# Designing an antibody Fv against a Big-1 domain protein

Target, a Big-1 domain-containing protein from Gammaproteobacteria: MLVFKVLNADGSPVKKAKVTVAVTNGGTATALTDRSGFVSSPITGGSHGKVIVNGTEAYEGSLVDLDEVILTA

Starting Fv: VH: QVQLVQSGAEVVKPGASVKVSCKASGYTFTDYFIHWVRQAPGQGLEWIGSIIPKYGVTNYAQKFQGRATLTVDTSISTAYMELSRLRSDDTAVYYCTRRGGFLPEDYGVWGKGTTVTVSS VL: DIVMTQTPLSLSVTPGQPASISCKSSQSLLDNNGINRLSWYLQKPGQSPQSLIYKASNRASGVPDRFSGSGSGTDFTLKISRVEAEDVGVYYCGQDLRRRLTFGSGTKVEIK

Co-folded model of the target and the binder:
Amino acid sequence: MLVFKVLNADGSPVKKAKVTVAVTNGGTATALTDRSGFVSSPITGGSHGKVIVNGTEAYEGSLVDLDEVILTA
Amino acid sequence: QVQLVQSGAEVVKPGASVKVSCKASGYTFTDYFIHWVRQAPGQGLEWIGSIIPKYGVTNYAQKFQGRATLTVDTSISTAYMELSRLRSDDTAVYYCTRRGGFLPEDYGVWGKGTTVTVSS
Amino acid sequence: DIVMTQTPLSLSVTPGQPASISCKSSQSLLDNNGINRLSWYLQKPGQSPQSLIYKASNRASGVPDRFSGSGSGTDFTLKISRVEAEDVGVYYCGQDLRRRLTFGSGTKVEIK
Repeated sequence: MLVFKVLNADGSPVKKAKVTVAVTNGGTATALTDRSGFVSSPITGGSHGKVIVNGTEAYEGSLVDLDEVILTA
Repeated sequence: QVQLVQSGAEVVKPGASVKVSCKASGYTFTDYFIHWVRQAPGQGLEWIGSIIPKYGVTNYAQKFQGRATLTVDTSISTAYMELSRLRSDDTAVYYCTRRGGFLPEDYGVWGKGTTVTVSS
Repeated sequence: DIVMTQTPLSLSVTPGQPASISCKSSQSLLDNNGINRLSWYLQKPGQSPQSLIYKASNRASGVPDRFSGSGSGTDFTLKISRVEAEDVGVYYCGQDLRRRLTFGSGTKVEIK
């Protein structure tokens, strides 16, 4: 289980956003952020991938201990 | 008032385990991370691990992997750190600290520490 | 893990004079959003650590403006513009990338 926060550029949480995690050479999963910006993805078994928030790629890289994804303006 | 209230001092024998508690108040416990840090007498700060209370997701410093166990009981807003197979060099003050906020007031929430003394 | 190297190990400062503490990391502390995941802490004698600076340059709540943080990537500085008696203690830098926390060895600040 992969858990991280999704934040706006000012650091405030991005609530109820659609977050897709796509593991490199692996599966994808989509979940919504909560009121604190937390998202829990059931994706397991991958160490590298992309995070897509509301249809826009917001992160690519290591998923290991990923803590925060911050949206650019 | 945001607070982290830790359990009282412990004196334990080598080879035993200790479990330290950290009770949160004044905020929504499941919205933040909890980290555990220790400090041996006269030494610096040493990170043990962290937990995400909402999900029970943990990570540990390599030194403590297999010996430290972080848990939570969200019904009472309490985090726990258990350290097994204690040695004399585990004698330290153990702190919990809240992380994962973004406002100025979100930084600077530390417990007052729990002294664990390992002696034969 | 990311190694944090802090210099000097101790400072003896005349009251009212400035102080400067350096912190260098073995890897960049910039996250993928351009934010430096570097904090400064003060541990006064007999107390738990308290946060002074977060995200390299932001003062925590209640921290006087004589404390300032600067730097980016691997090189960071804490400055105290005018040291006061209440500033005595051990200063630590620490990083928190990927929910892993590592600290410098500390800088002891004393009044001369």

The site combines hydrophobic strand residues (V3, F38, I70), an acidic stretch (D65, D67, E68) and loops around G11 and R35. Binder residues carry H: (heavy chain) or L: (light chain), target residues have no prefix, and numbering is sequential along each chain. Every structure here, and every gain, loss or tie, is a computed estimate rather than a measurement.

Each variant is built from the working design, the best so far, and compared with it.

## Variant 1

The binder with H:T30A and H:I52V should bind about as avidly as the starting design. Position H:30 in CDR-H1 only grazes F38 either way. In CDR-H2, the shorter H:V52 keeps F38 but loses V3, apparently at little cost. Neither edit is kept.

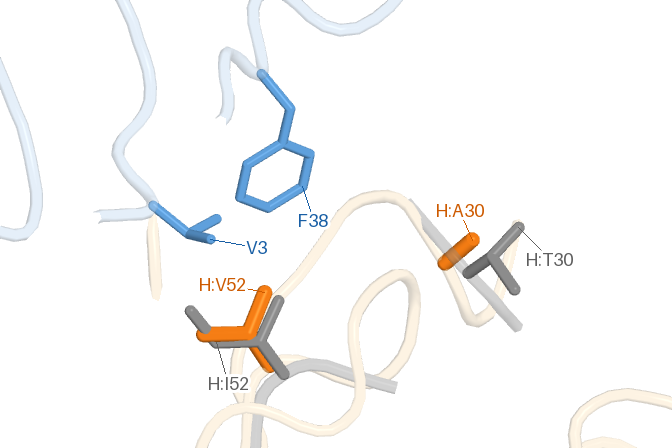
H:I52V and H:T30A beside V3 and F38, with old side chains gray, new ones orange and target residues blue. Each close-up shows one of several predicted models, with close polar atoms joined by dashes; only those that persist from model to model count as bonds in the text.

## Variant 2

The predicted affinity with H:N59H and L:R98T roughly equals that of the working design. Position H:59 in CDR-H2 loses D65. In CDR-L3, threonine gives up arginine's hydrogen bonds to Y59 and the S62 and V64 backbone. Neighbouring L:R99 gains a salt bridge with D67 and a hydrogen bond to the L66 backbone, which may compensate. Both edits are dropped.

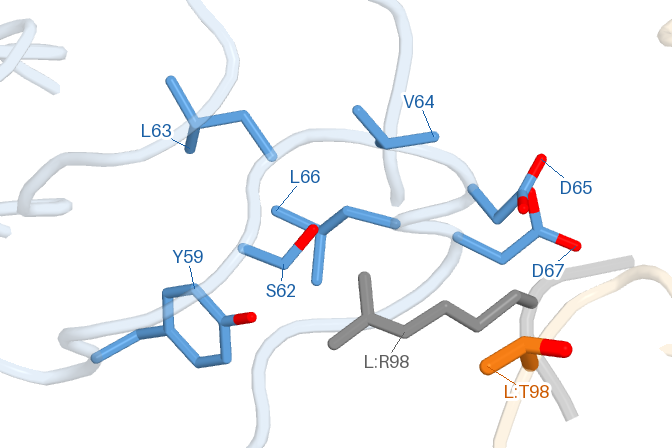
L:R98T with Y59 and the S62–D67 stretch.

## Variant 3

H:F33L, H:Y55N and H:N59D probably leave the binder binding far less tightly. No reliable complex emerges, so the new contacts are unknown. The edits remove aromatic rings that lie against F38, with H:Y55 also covering M1, V3 and S40, and add an acid near D65. Any of these could hurt, and none is kept.

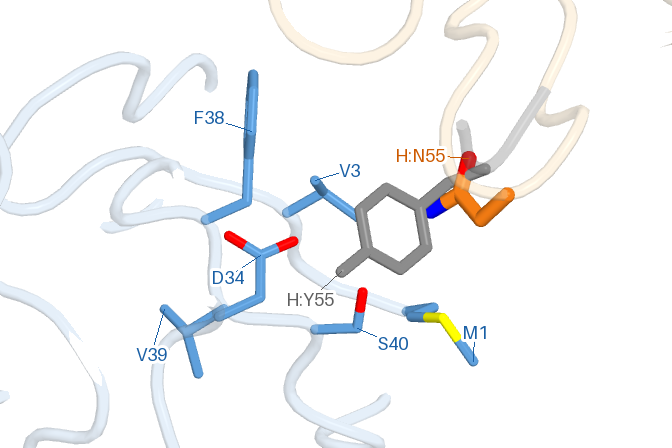
H:Y55N with M1, V3, F38 and S40.

## Variant 4

With H:F33I and H:F102H, predicted affinity increases. H:I33 still rests against F38. In CDR-H3, where phenylalanine simply touched G11, histidine hydrogen-bonds to E68 while its backbone bonds to that of G11. A polar ring plausibly suits this acidic neighbourhood, although the edits are not tested separately. Both enter the working design.

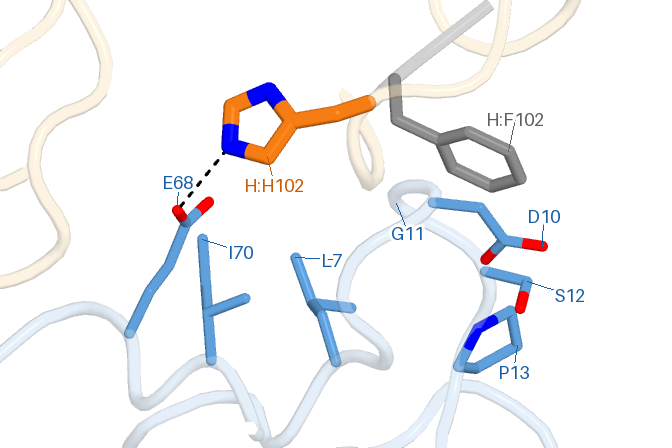
H:F102H with G11, S12 and E68.

## Variant 5

H:I33F, H:I52V and H:G100Q together bring a large predicted gain in affinity. The restored H:F33 reaches K5 as well as F38, while H:V52 again loses V3. H:Q100 has no lasting contact where glycine skimmed K5 and E68. Elsewhere, H:R99 gains a salt bridge with D67, and L:R98 regains hydrogen bonds to Y59 and the S62 backbone. Part of the benefit may therefore be indirect, through loop positioning. All three edits carry forward.

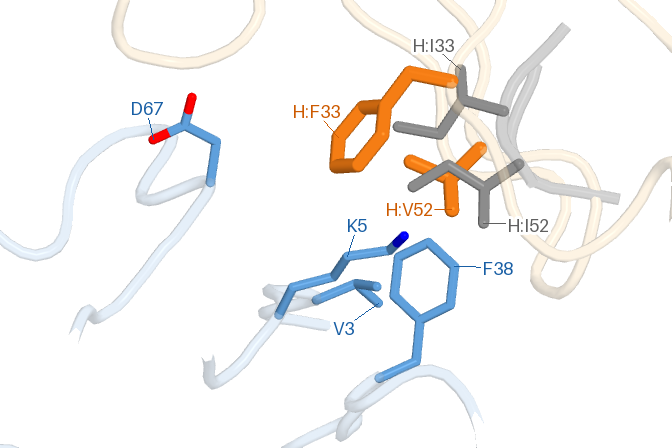
H:I52V and H:I33F with V3, K5, F38 and D67.

## Variant 6

The binder with H:F33L and L:R99Q should bind less avidly than the working design. Leucine loses the ring's contacts with K5 and F38. Glutamine hydrogen-bonds to the V3 backbone and stays against D67, but lacks the charge for arginine's salt bridge with D65. Either loss could matter, and the working design stands.

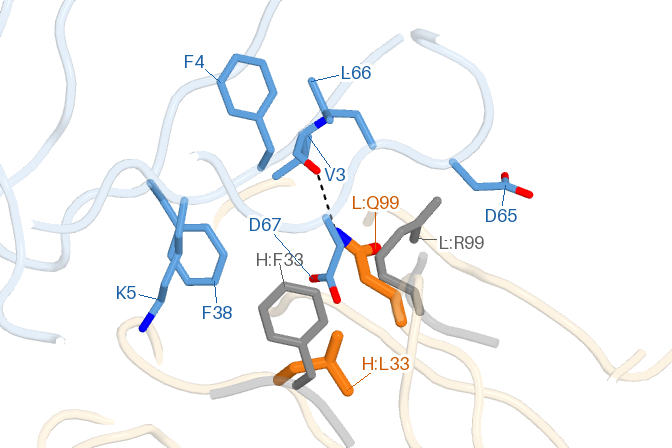
L:R99Q and H:F33L with V3, K5, F38, D65 and D67.

## Variant 7

The predicted affinity with H:Y32G, H:L103F and L:R37Q trails that of the working design. Position H:32 remains marginal to F38, and H:F103 touches G11 and S12 as leucine did. In CDR-L1, L:Q37 forfeits the salt bridge with E68. H:F33 also slips off F38, perhaps because an adjacent glycine loosens CDR-H1. The edits are discarded.

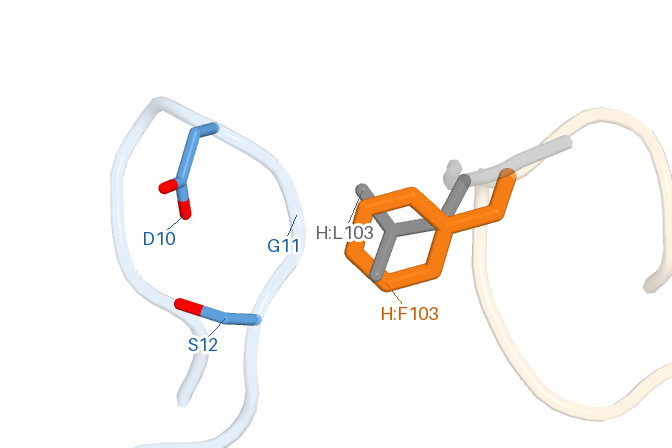
H:L103F with D10, G11 and S12.

## Variant 8

H:H102F and H:L103H probably leave the binder binding much less tightly. Phenylalanine keeps G11 but loses L7 and cannot hydrogen-bond to E68. H:H103 abandons leucine's contacts with G11 and S12. Moving the histidine one place along apparently does not preserve its role, and neither edit is kept.

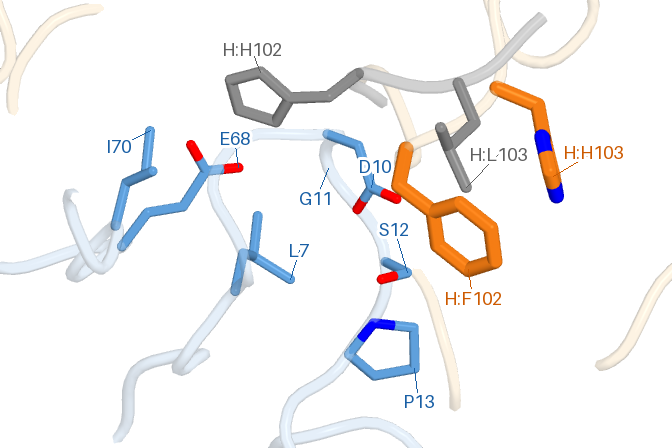
H:H102F and H:L103H with L7, G11, S12 and E68.

## Variant 9

With L:N32L and L:R98I, predicted affinity decreases sharply. Position L:32 stays against Y59. Isoleucine, short and nonpolar, cannot reproduce arginine's hydrogen bonds to Y59 and the S62 and V64 backbone, and only brushes D65 and D67. That loss is a likely cause, since L:R99 gains none of the contacts that accompanied threonine in variant 2. The working design is unchanged.

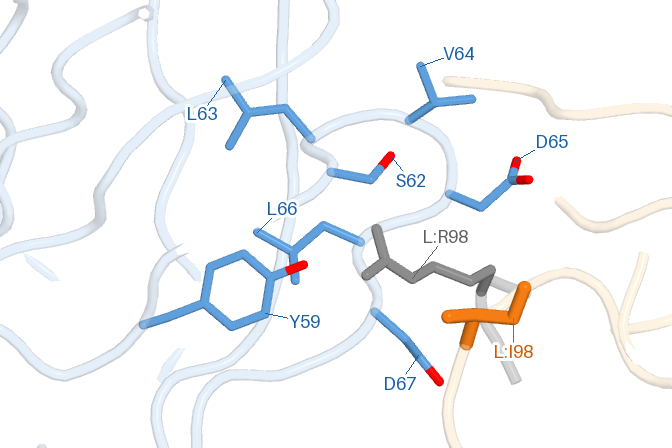
L:R98I with Y59 and the S62–D67 stretch.

## Variant 10

H:H102Y with L:R99K gives a large predicted loss in affinity. The bulkier tyrosine settles against I70, giving up L7, G11 and the hydrogen bond to E68. Lysine trades the D65 salt bridge for hydrogen bonds to the V3 and D65 backbone, while remaining against D67. Both edits are set aside.

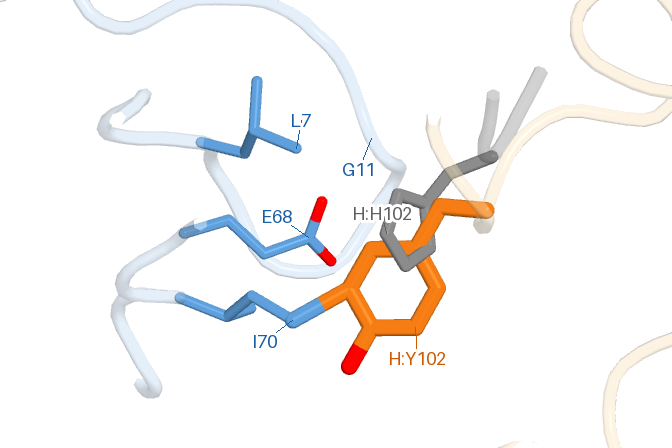
H:H102Y with L7, G11, E68 and I70.

## Variant 11

The binder with H:D31N and H:N59I should bind about as avidly as the working design. H:N31 loses the R35 salt bridge but retains S36 and its backbone hydrogen bond to K5. H:I59 sits more closely against D65. The salt bridge seems dispensable, or its loss is offset. Neither edit carries forward.

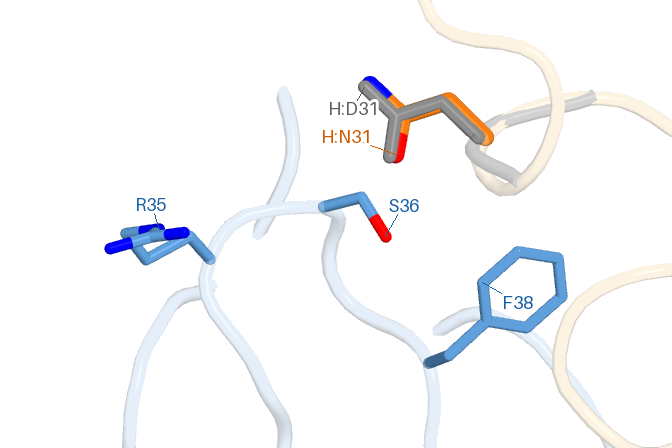
H:D31N with R35, S36 and F38.

## Variant 12

The predicted affinity with H:T28Q and L:R100S falls far below that of the working design. Position H:28 only skims R35 either way, and serine loses arginine's faint contact with D65. These direct changes do not explain so large a drop. Less positive charge near the acidic stretch may contribute, as may the loss of H:R99's salt bridge with D67 and H:L103's contact with S12. The edits are dropped.

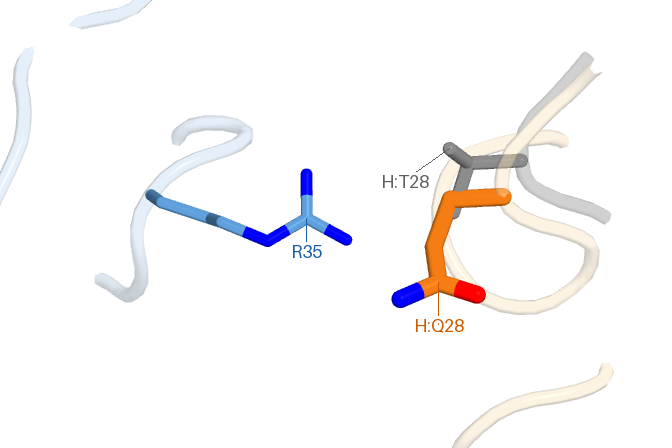
H:T28Q beside R35.

## Variant 13

H:I34L and L:R99K probably leave the binder binding more tightly. Position H:34 has no persistent target contact before or after, though adjacent H:F33 now reaches D67. L:K99 gives up the D65 salt bridge but hydrogen-bonds to the V3 and L66 backbone, keeping a positive charge against D65 and D67. Its presence here suggests that H:H102Y was the main liability in variant 10. Both edits join the working design.

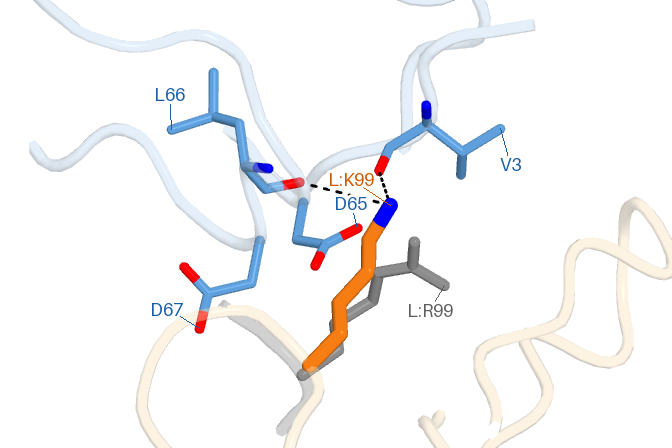
L:R99K with V3, D65, L66 and D67.

## Variant 14

With H:N59H and H:L103Y, predicted affinity decreases steeply. H:H59 gains a hydrogen bond to D65, but H:Y103 loses S12, H:H102 loses G11, and H:R99 loses its salt bridge with D67. Since H:N59H was tolerated in variant 2, the larger tyrosine disturbing CDR-H3 is the likelier explanation. Neither edit is kept.

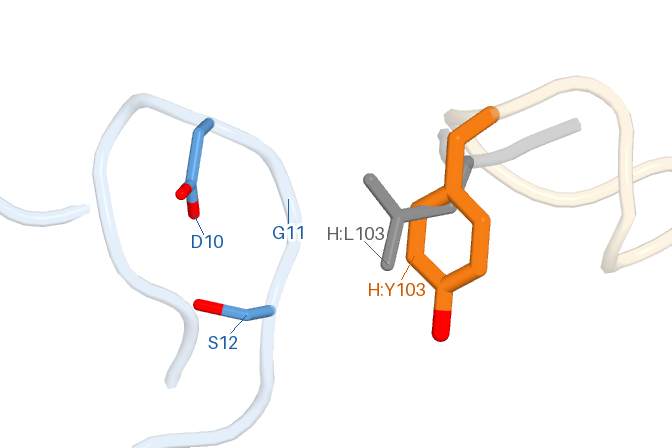
H:L103Y with D10, G11 and S12.

## Variant 15

H:D31P with L:R98Q produces a large predicted loss in affinity. Proline keeps the K5 and S36 contacts but loses the R35 salt bridge, as asparagine did without net harm. Glutamine touches only D65, surrendering arginine's hydrogen bonds along that loop and to Y59. This echoes variant 9, although proline may also strain CDR-H1. Both edits are discarded.

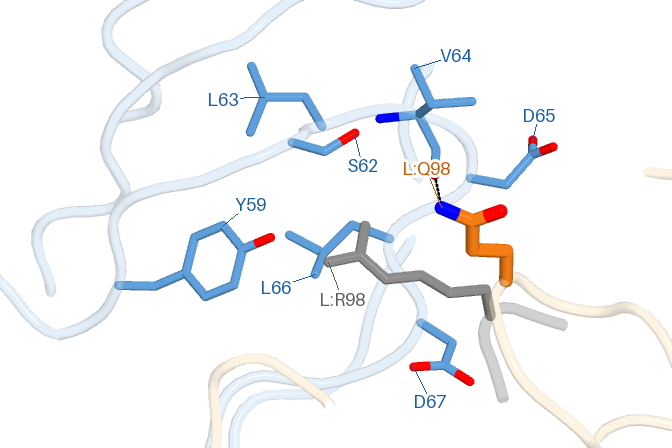
L:R98Q with Y59 and the S62–D67 stretch.

## The final design

Variant 13 is the best overall, with a confidently modelled interface and far higher predicted affinity than the start. It carries H:I34L, H:I52V, H:G100Q, H:F102H and L:R99K.

Final Fv: VH: QVQLVQSGAEVVKPGASVKVSCKASGYTFTDYFLHWVRQAPGQGLEWIGSIVPKYGVTNYAQKFQGRATLTVDTSISTAYMELSRLRSDDTAVYYCTRRQGHLPEDYGVWGKGTTVTVSS VL: DIVMTQTPLSLSVTPGQPASISCKSSQSLLDNNGINRLSWYLQKPGQSPQSLIYKASNRASGVPDRFSGSGSGTDFTLKISRVEAEDVGVYYCGQDLRKRLTFGSGTKVEIK

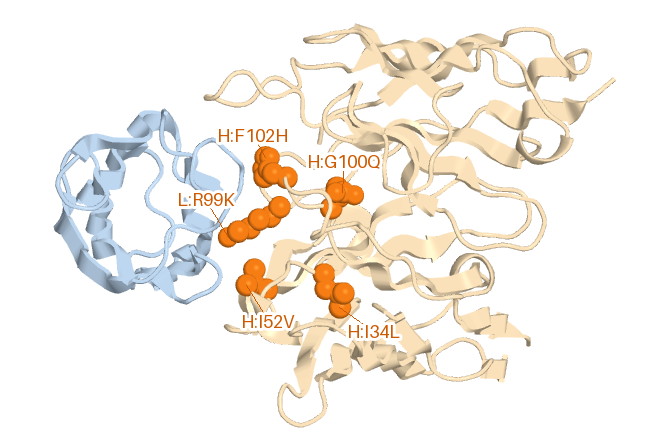
The whole final complex, with the target pale blue, the binder pale orange and side chains that differ from the start as orange spheres.

## What this target wants

The predictions favor positive charge facing D65, D67 and E68, supplied by H:R99, L:R37, L:R98 and L:K99. Arginine suits L:98, where its long side chain hydrogen-bonds to Y59 and the loop backbone, although one threonine variant holds level.

Around V3 and F38, they favor aromatic H:F33 and H:Y55, with valine sufficient at H:52. Isoleucine at H:33 appears in one improvement, but leucine appears only in losses. Near G11, S12 and E68, they favor a compact hydrogen-bonding histidine at H:102 beside leucine at H:103. Positions H:30 and H:59 look more permissive, and H:31 accepts asparagine.

Because every variant combines edits, the cautions are inferences: avoid phenylalanine or tyrosine at H:102, rings at H:103, shrinking the aromatics over F38, and removing basic side chains near the acidic stretch.